The target is an ASCH domain-containing protein from Alphaproteobacteria.

Target sequence: MLIFTTPEIDAFWREACKATGIDPTMTHHAGTFAEPRKDVHVAFIDELAGMARDGQKRGTAHMQLHFEHEGIRMREAGDCWIVTTVAGTPLCVVRITNVAITPFIEVGEAFAASEGEGDLSVAHWRGAHLGYFKEQCDLWGHEWCDDAPVVCESFELVYRP

Starting minibinder sequence: AEQQKKNARKLIRAFMQDEEADEDEPFDEMVKALVISALQLGMSEEEIKEMLEEAFEEAAEELEEEGELTEEGKKRGERLLKRLLKKLEELAQ

A model of the two together, with the target as the first chain:
């Protein structure tokens, strides 16, 4: 993921909190659902952001190792996320409602559908995420295992301008 | 600044790895936005230039350690870095 800490982000957060009554001290970050990779295009990343703004995307998944390799805290229910484009343009605020660590092969149809991708099937979800996660494993020098822990985050749209 | 360098490194690395990443219009917008974001944080032109150069070096080192850095990929990354530095000069005036 790309993470942004700019004055534009700060202003967007303040306006979101004013509009919604969310406490401005609430734990939050601003960023994208994915990062550019050889098979992950910018237009797709920005499409995911737009899907969250439109209420179509209500979930996202990362390998548990992602948090270790990025040096970031695993998110918790209640945390806010300012969803951005790759350019760092804030589009909306979502709130994490649930975080579950699930073996990759056990990720179910309800969560796969919540990501809003393709035909919403778990088969499509697995195909897209297997490629992405295997490439991450290659970059980190980790062996891929089908039961690799996946952090499944569910969220709700709480603000858009 | 450290987060801006991480973002730049990831973009440069992606550009180095994928010939399709050189399909120009989306990357031109990202180049501009990355430079504008750094200026909005109050970074000086020299600070941004150093950050971008460090991000390039880090991206190249990562790919080299993985055995994934090709001559063509390195040239693509150098072209992206040149475009970033050129855009920085334009916006800093």
């Amino acid at each position: 993921m790309l993470i942004f800490t700019t004055p534009e982000i700060d202003a967007f957060w303040r306006e979101a909190c004013k509009a919604t009554g969310i406490d401005p001290t609430m734990t939050h970050h601003a960023g994208t659902f994915a990062e550019p990779r050889k098979d992950v295009h910018v237009a797709f990343i920005d499409e995911l952001a737009g899907m969250a703004r439109d209420g179509q995307k209500r979930g996202t998944a990362h390998m548990q190792l992602h948090f270790e390799h990025e040096g970031i805290r695993m998110r918790e229910a209640g945390d806010c996320w300012i969803v951005t484009t790759v350019a760092g343009t804030p589009l909306c605020v979502v709130r994490i409602t649930n975080v579950a660590i699930t073996p990759f092969i056990e990720v179910g149809e309800a969560f796969a559908a919540s990501e809003g991708e393709g035909d919403l099937s778990v088969a499509h979800w697995r195909g897209a995420h297997l490629g992405y996660f295997k490439e991450q494993c290659d970059l980190w020098g980790h062996e891929w295992c089908d039961d690799a822990p996946v952090v499944c985050e569910s969220f709700e749209l709480v603000y858009r301008p | 600044a450290e987060q801006q360098k991480k973002n730049a490194r990831k973009l440069i690395r992606a550009f180095m790895q994928d010939e399709e990443a050189d399909e120009d219009e989306p990357f031109d917008e990202m180049v501009k936005a990355l430079v504008i974001s750094a200026l909005q944080l109050g970074m000086s032109e020299e600070e941004i230039k150093e950050m971008l150069e460090e991000a390039f070096e880090e991206a190249a080192e990562e790919l080299e350690e993985e055995g994934e850095l090709t001559e063509e990929g390195k040239k693509r990354g150098e072209r992206l870095l040149k475009r970033l530095l050129k855009k920085l000069e334009e916006l800093a005036q």

Every structure and binding outcome here is computed, with none measured by experiment.

May I ask whether Q4L/N7F/Q40Y is bad news for binding? Yes, very bad news in the prediction, and no reliable pose emerges. In the starting design, our baseline, the binder's N7 in helix 1 lies against target L2 and hydrogen-bonds to the backbone of target I3. Q40 in helix 2 rests on target P7, while Q4 makes no lasting contact. Phenylalanine has no side-chain group for that hydrogen bond, but any of the three changes could be responsible.

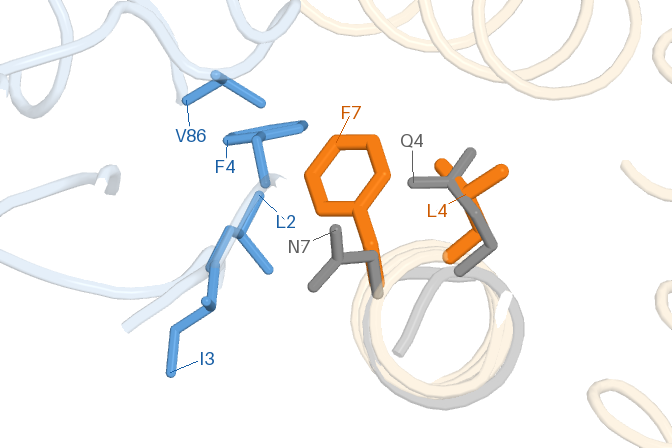
N7F and Q4L are laid onto the earlier pose near target L2, I3, F4 and V86, with old side chains gray, new ones orange and target residues blue. Here and below, any dashes link polar atoms that lie close in one sampled model; the text goes by what most predictions agree on, which may be fewer bonds.

Does N7I/A14D/E20I hurt binding? Yes, predicted binding falls sharply, again without a trustworthy pose. The binder gives up the amide of N7 and puts a charge where A14, in helix 1, lay against target P36. Either could be costly. E20, in a loop, had no regular contact to lose.

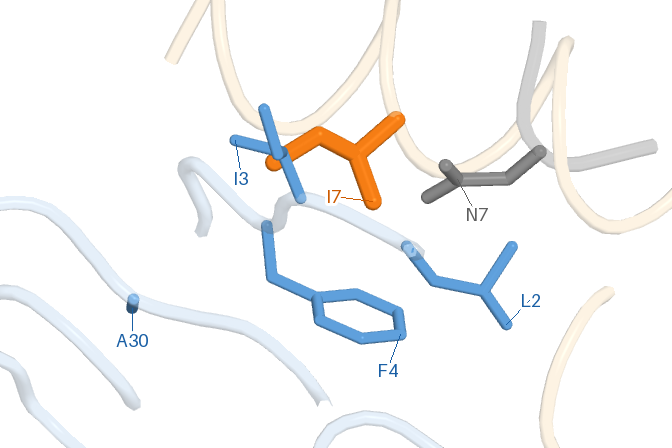
N7I is overlaid on the earlier pose beside target L2, I3, F4 and A30.

What would you predict for complex formation with K10G/A14V/Q17E? It is predicted to be strongly disfavoured, and the binder cannot be placed with confidence. All three changes lie in helix 1. K10 formed salt bridges with target E35 and E70, hydrogen-bonded to the M1 backbone and leaned on L2, while A14 met target P36 and Q17 met K38. Glycine removes the lysine side chain and tends to loosen helices, though its share of the loss is unknown.

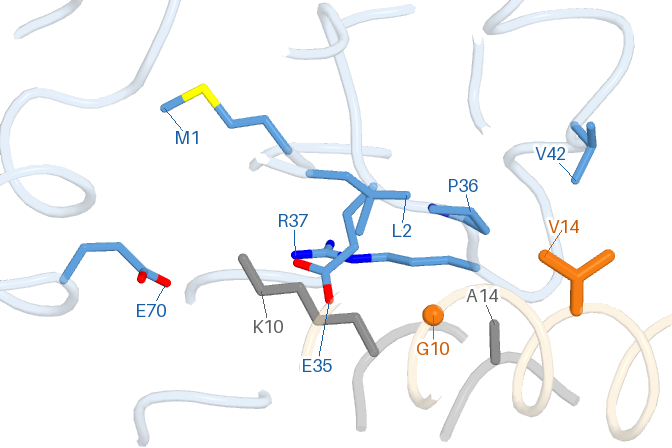
K10G and A14V are shown with target M1, L2, E35, P36 and E70.

True or false: with Q3Y/N7H/Q40I, the binder no longer binds as well as the baseline? True, it is predicted to bind far less well. The mutant replaces the binder's amides that met target I3, L2 and P7 with rings or a branched side chain. Fit may be the problem, but there is no dependable pose to inspect.

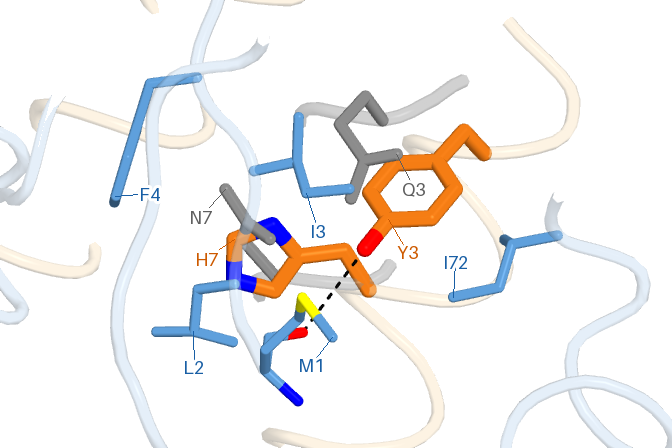
N7H and Q3Y appear near target M1, L2, I3 and F4.

Is binding increased, decreased or unchanged with P26L/Q40N/E62Q? Increased, by a large predicted margin. The binder's P26 in helix 2 had no stable contact, whereas leucine lies against target V42. N40 only grazes target P7, and Q62 in helix 3 now brushes target L139. Meanwhile, binder L11 settles against target L2, P36 and V86, and binder M30 leaves V42 and V86. Better hydrophobic packing is a plausible explanation, though no single change can claim the credit. This mutant becomes the baseline.

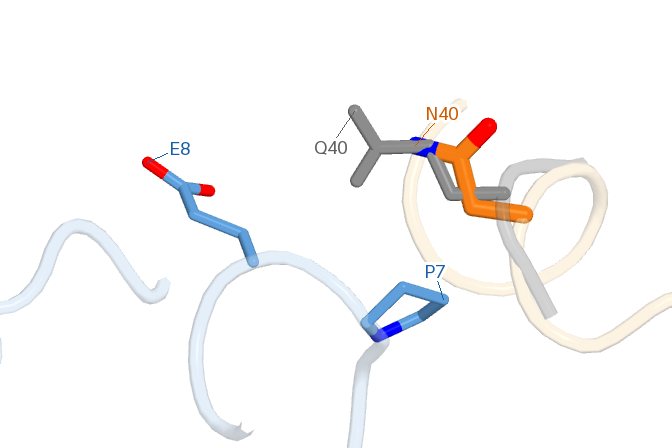
Q40N is shown beside target P7 and E8.

Would you call K32E bad news for binding? Yes, the predicted loss is large. In the baseline, the binder's K32 in helix 2 forms a salt bridge with target E8, hydrogen-bonds to T89 and rests on A87. Glutamate keeps none of these contacts, probably because it faces another negative charge. The pose shifts too, with binder L11 losing its hydrophobic partners and M30 returning to target V42 and V86.

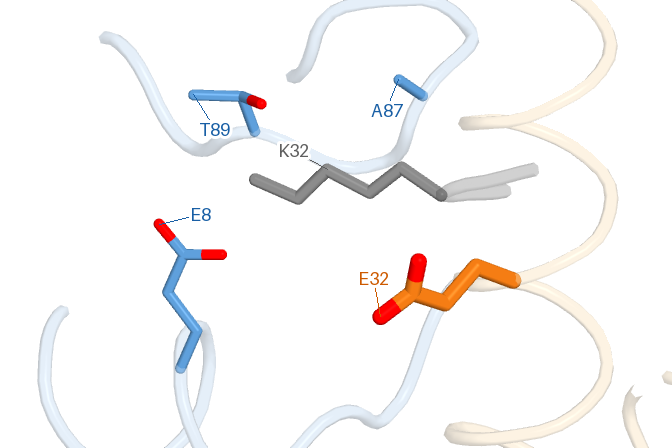
K32E appears with target E8, A87 and T89.

Does K74R hurt binding? No, predicted binding is essentially unchanged. This binder position lies in helix 4, and neither lysine nor arginine makes sustained contact with the target. The baseline keeps K74.

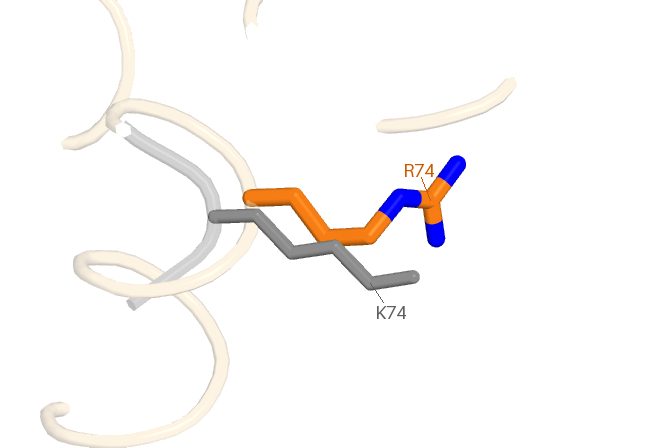
K74R is shown with no target residue near enough to be drawn.

How should L11Y affect complex formation? It is predicted to be strongly disfavoured. The binder's L11 in helix 1 nestles among target L2, P36 and V86. Tyrosine keeps P36 and V86 and reaches V42 but loses L2, and binder K32 loses its hydrogen bond to target T89. A large ring with a polar tip seems to fit this hydrophobic patch less well than leucine.

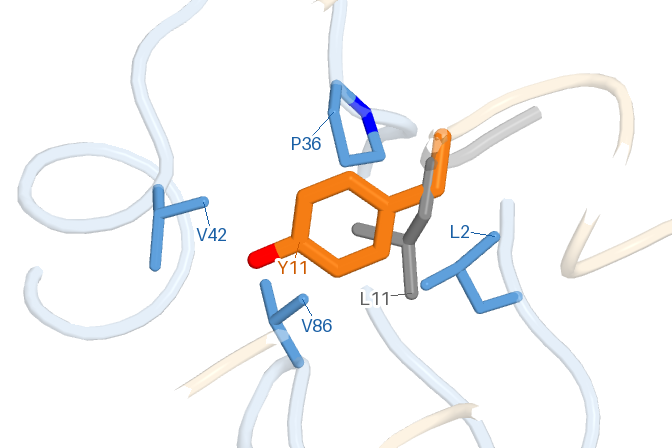
L11Y is shown among target L2, P36, V42 and V86.

True or false: E66R leaves the binder binding less well than the baseline? False, it is predicted to bind better. The binder's E66 in helix 3 hardly reached target L139. Arginine lies against it and forms a salt bridge with target E135, so a positive charge appears to suit this acidic helix. Binder R13 also gains a salt bridge with target E35 and contact with L139, though it comes near the similarly charged R37. E66R joins the baseline.

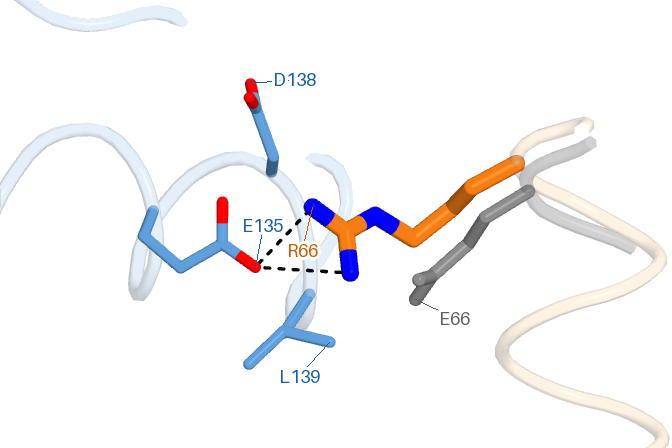
E66R appears beside target E135, D138 and L139.

Would you class binding with E29M as increased, decreased or unchanged? About unchanged, in the prediction. The binder's E29 in helix 2 rests on target A87, uncomfortably near the negative D46. Methionine removes that charge and adds contact with target V42 and V86. However, binder L11 loses V86 and binder A33 loses target F4, so the gains and losses may cancel. E29 stays.

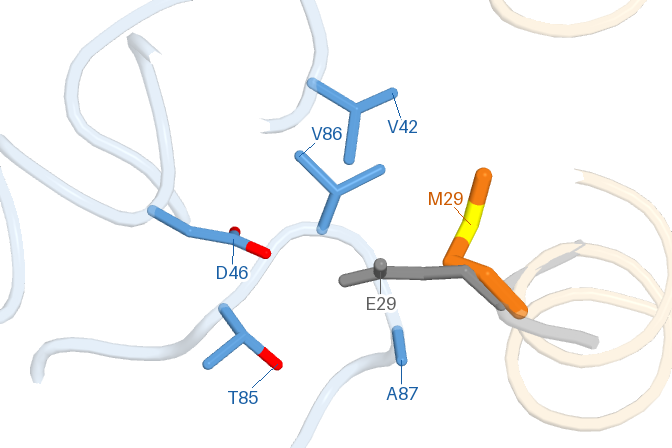
E29M is shown with target V42, D46, V86 and A87.

Might I ask whether K6R is bad news for binding? No, it is predicted to be neither good nor bad. The binder's K6 in helix 1 hydrogen-bonds to the backbone of target E70, whereas arginine only skims that residue. The bond seems dispensable, and the baseline stays as it is.

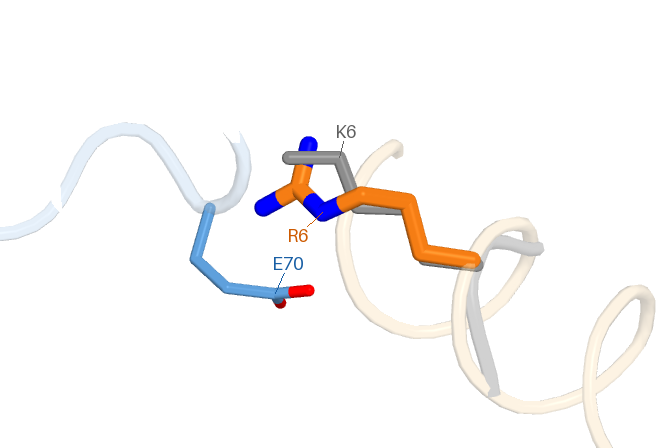
K6R appears next to target E70.

Does A1G/K10I/Q17L hurt binding? No, predicted binding stays about level. Binder position 1 is out of steady contact either way, and L17 meets target K38 as glutamine did. I10 gives up the lysine's salt bridges and hydrogen bond, but lies against target L2, E35 and P36. Binder K6 trades its backbone bond to target E70 for a salt bridge, which may compensate. These changes are not kept.

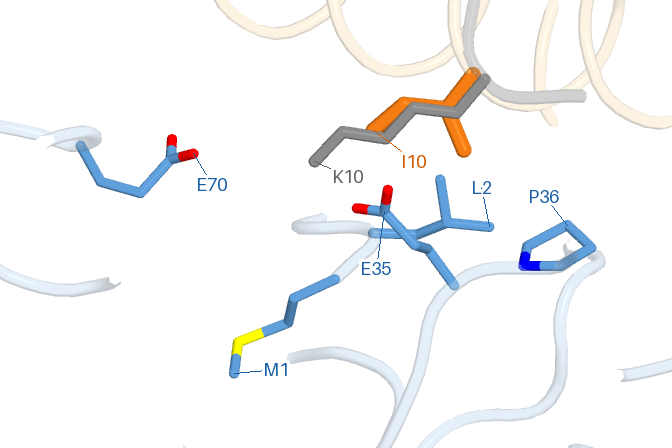
K10I is shown among target M1, L2, E35, P36 and E70.

What do you predict for complex formation with K10I alone? It is predicted to be essentially unaffected. The binder's isoleucine retains contact with target L2 and E35, K6 again pairs with target E70, and Q17 gains a hydrogen bond to the target's K38 backbone. The charge at position 10 therefore looks replaceable in this baseline, provided a side chain still packs there. K10 stays.

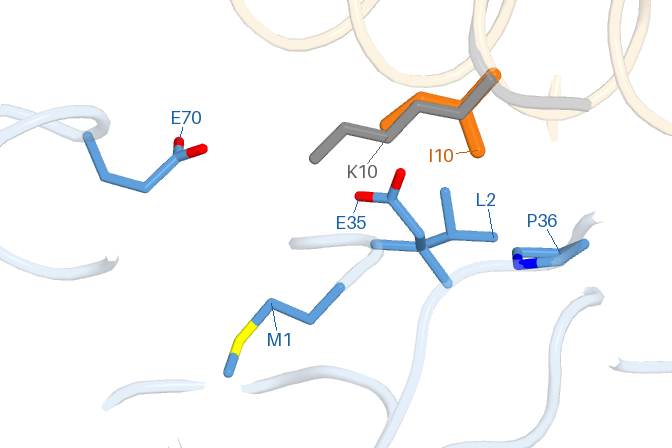
K10I on its own appears with target M1, L2, E35, P36 and E70.

True or false: with L11H/R13K/D18Y, the binder no longer matches the baseline? True, it is predicted to bind less well. The binder's H11 still meets target L2, P36 and V86, but brings a polar ring to that hydrophobic patch. K13 lacks the arginine's salt bridge with target E35 and scarcely reaches L139. In the loop, Y18 exchanges a hydrogen bond to target H41 for packing against K38 and H41 and a bond to the V40 backbone. The first two changes suggest reasons for the loss, but neither is tested alone.

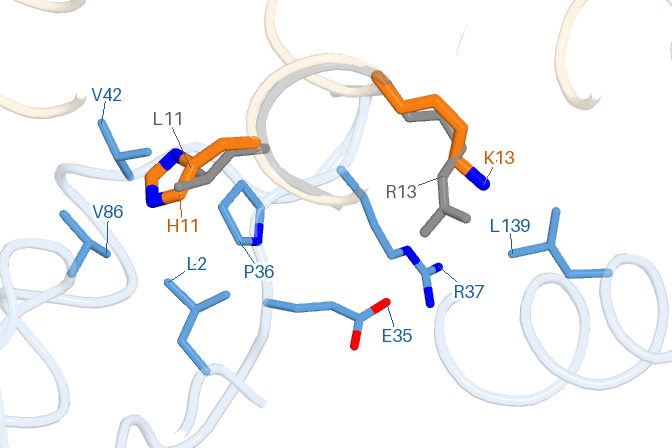
L11H and R13K are shown near target L2, E35, P36, V86 and L139.

Is binding increased, decreased or unchanged with E29L/K32V/A33K? Decreased, and heavily so in the prediction. Along the binder's helix 2, L29 lies against target V86 and A87, while V32 loses all the lysine's contacts. K33 takes over the salt bridge with target E8 but loses alanine's contact with F4. Binder L11 also parts from target V86, and L26 from V42. Together with K32E, this suggests that K32 matters, and that supplying its charge from next door may not be enough.

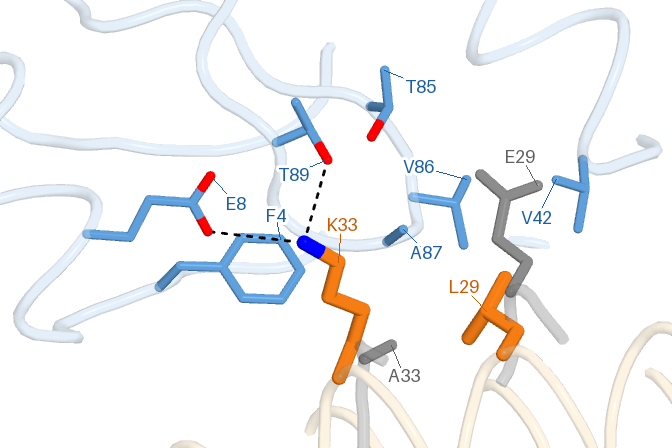
A33K and E29L appear with target F4, E8, V86, A87 and T89.

Would Q3N/K6Y/N7S be bad news for binding? Yes, predicted binding is far weaker. The binder's N3 adds a hydrogen bond to target T5, Y6 packs against target I3 and E70 and hydrogen-bonds to E70, and S7 preserves asparagine's contacts. These local contacts do not explain the loss. Farther along helix 1, however, L11 loses target V86, A14 loses R37 and Q17 loses K38. The helix may sit less well overall, despite new contacts from binder R9 and L41.

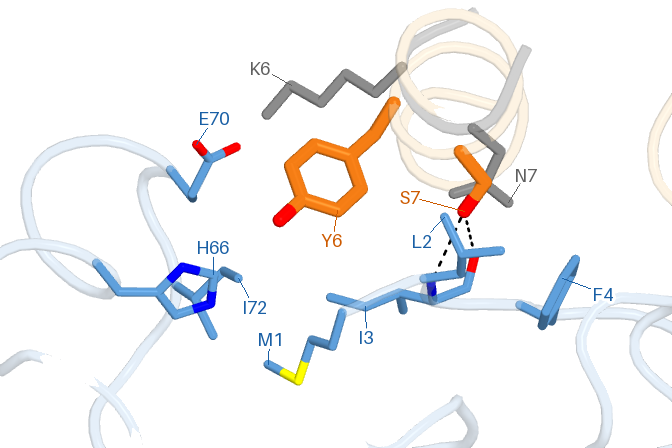
K6Y and N7S are shown near target L2, I3, F4 and E70.

The best design overall carries P26L/Q40N/E62Q and E66R. It is predicted to bind far better than the starting design, with a confidently modelled interface.

Final sequence: AEQQKKNARKLIRAFMQDEEADEDELFDEMVKALVISALNLGMSEEEIKEMLEEAFEEAAEQLEERGELTEEGKKRGERLLKRLLKKLEELAQ

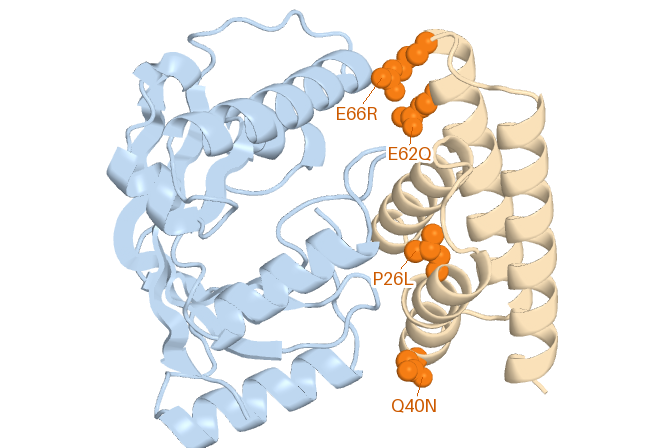
The final complex shows the target in pale blue and the binder in pale orange, with orange spheres for side chains that differ from the start.

What, then, does this target want? The predictions favour aliphatic side chains against its hydrophobic patch: binder L11 on target L2, P36 and V86, probably supported by L26 on V42. They also favour positive charges facing its acidic residues, most clearly binder K32 at target E8 and R66 at E135, with R13 at E35 as a likely helper.

Binder N7 is prudent to keep against the backbone of target I3, since every mutant replacing it fares much worse, although always alongside other changes. The same caution applies to the small alanines at binder positions 14 and 33. There is more freedom at position 6, which accepts arginine, at 10, which accepts isoleucine, and at 29, which accepts methionine.

The predictions argue against rings at binder position 11, against an acid at 32, and against adding local contacts at the expense of packing elsewhere along helices 1 and 2.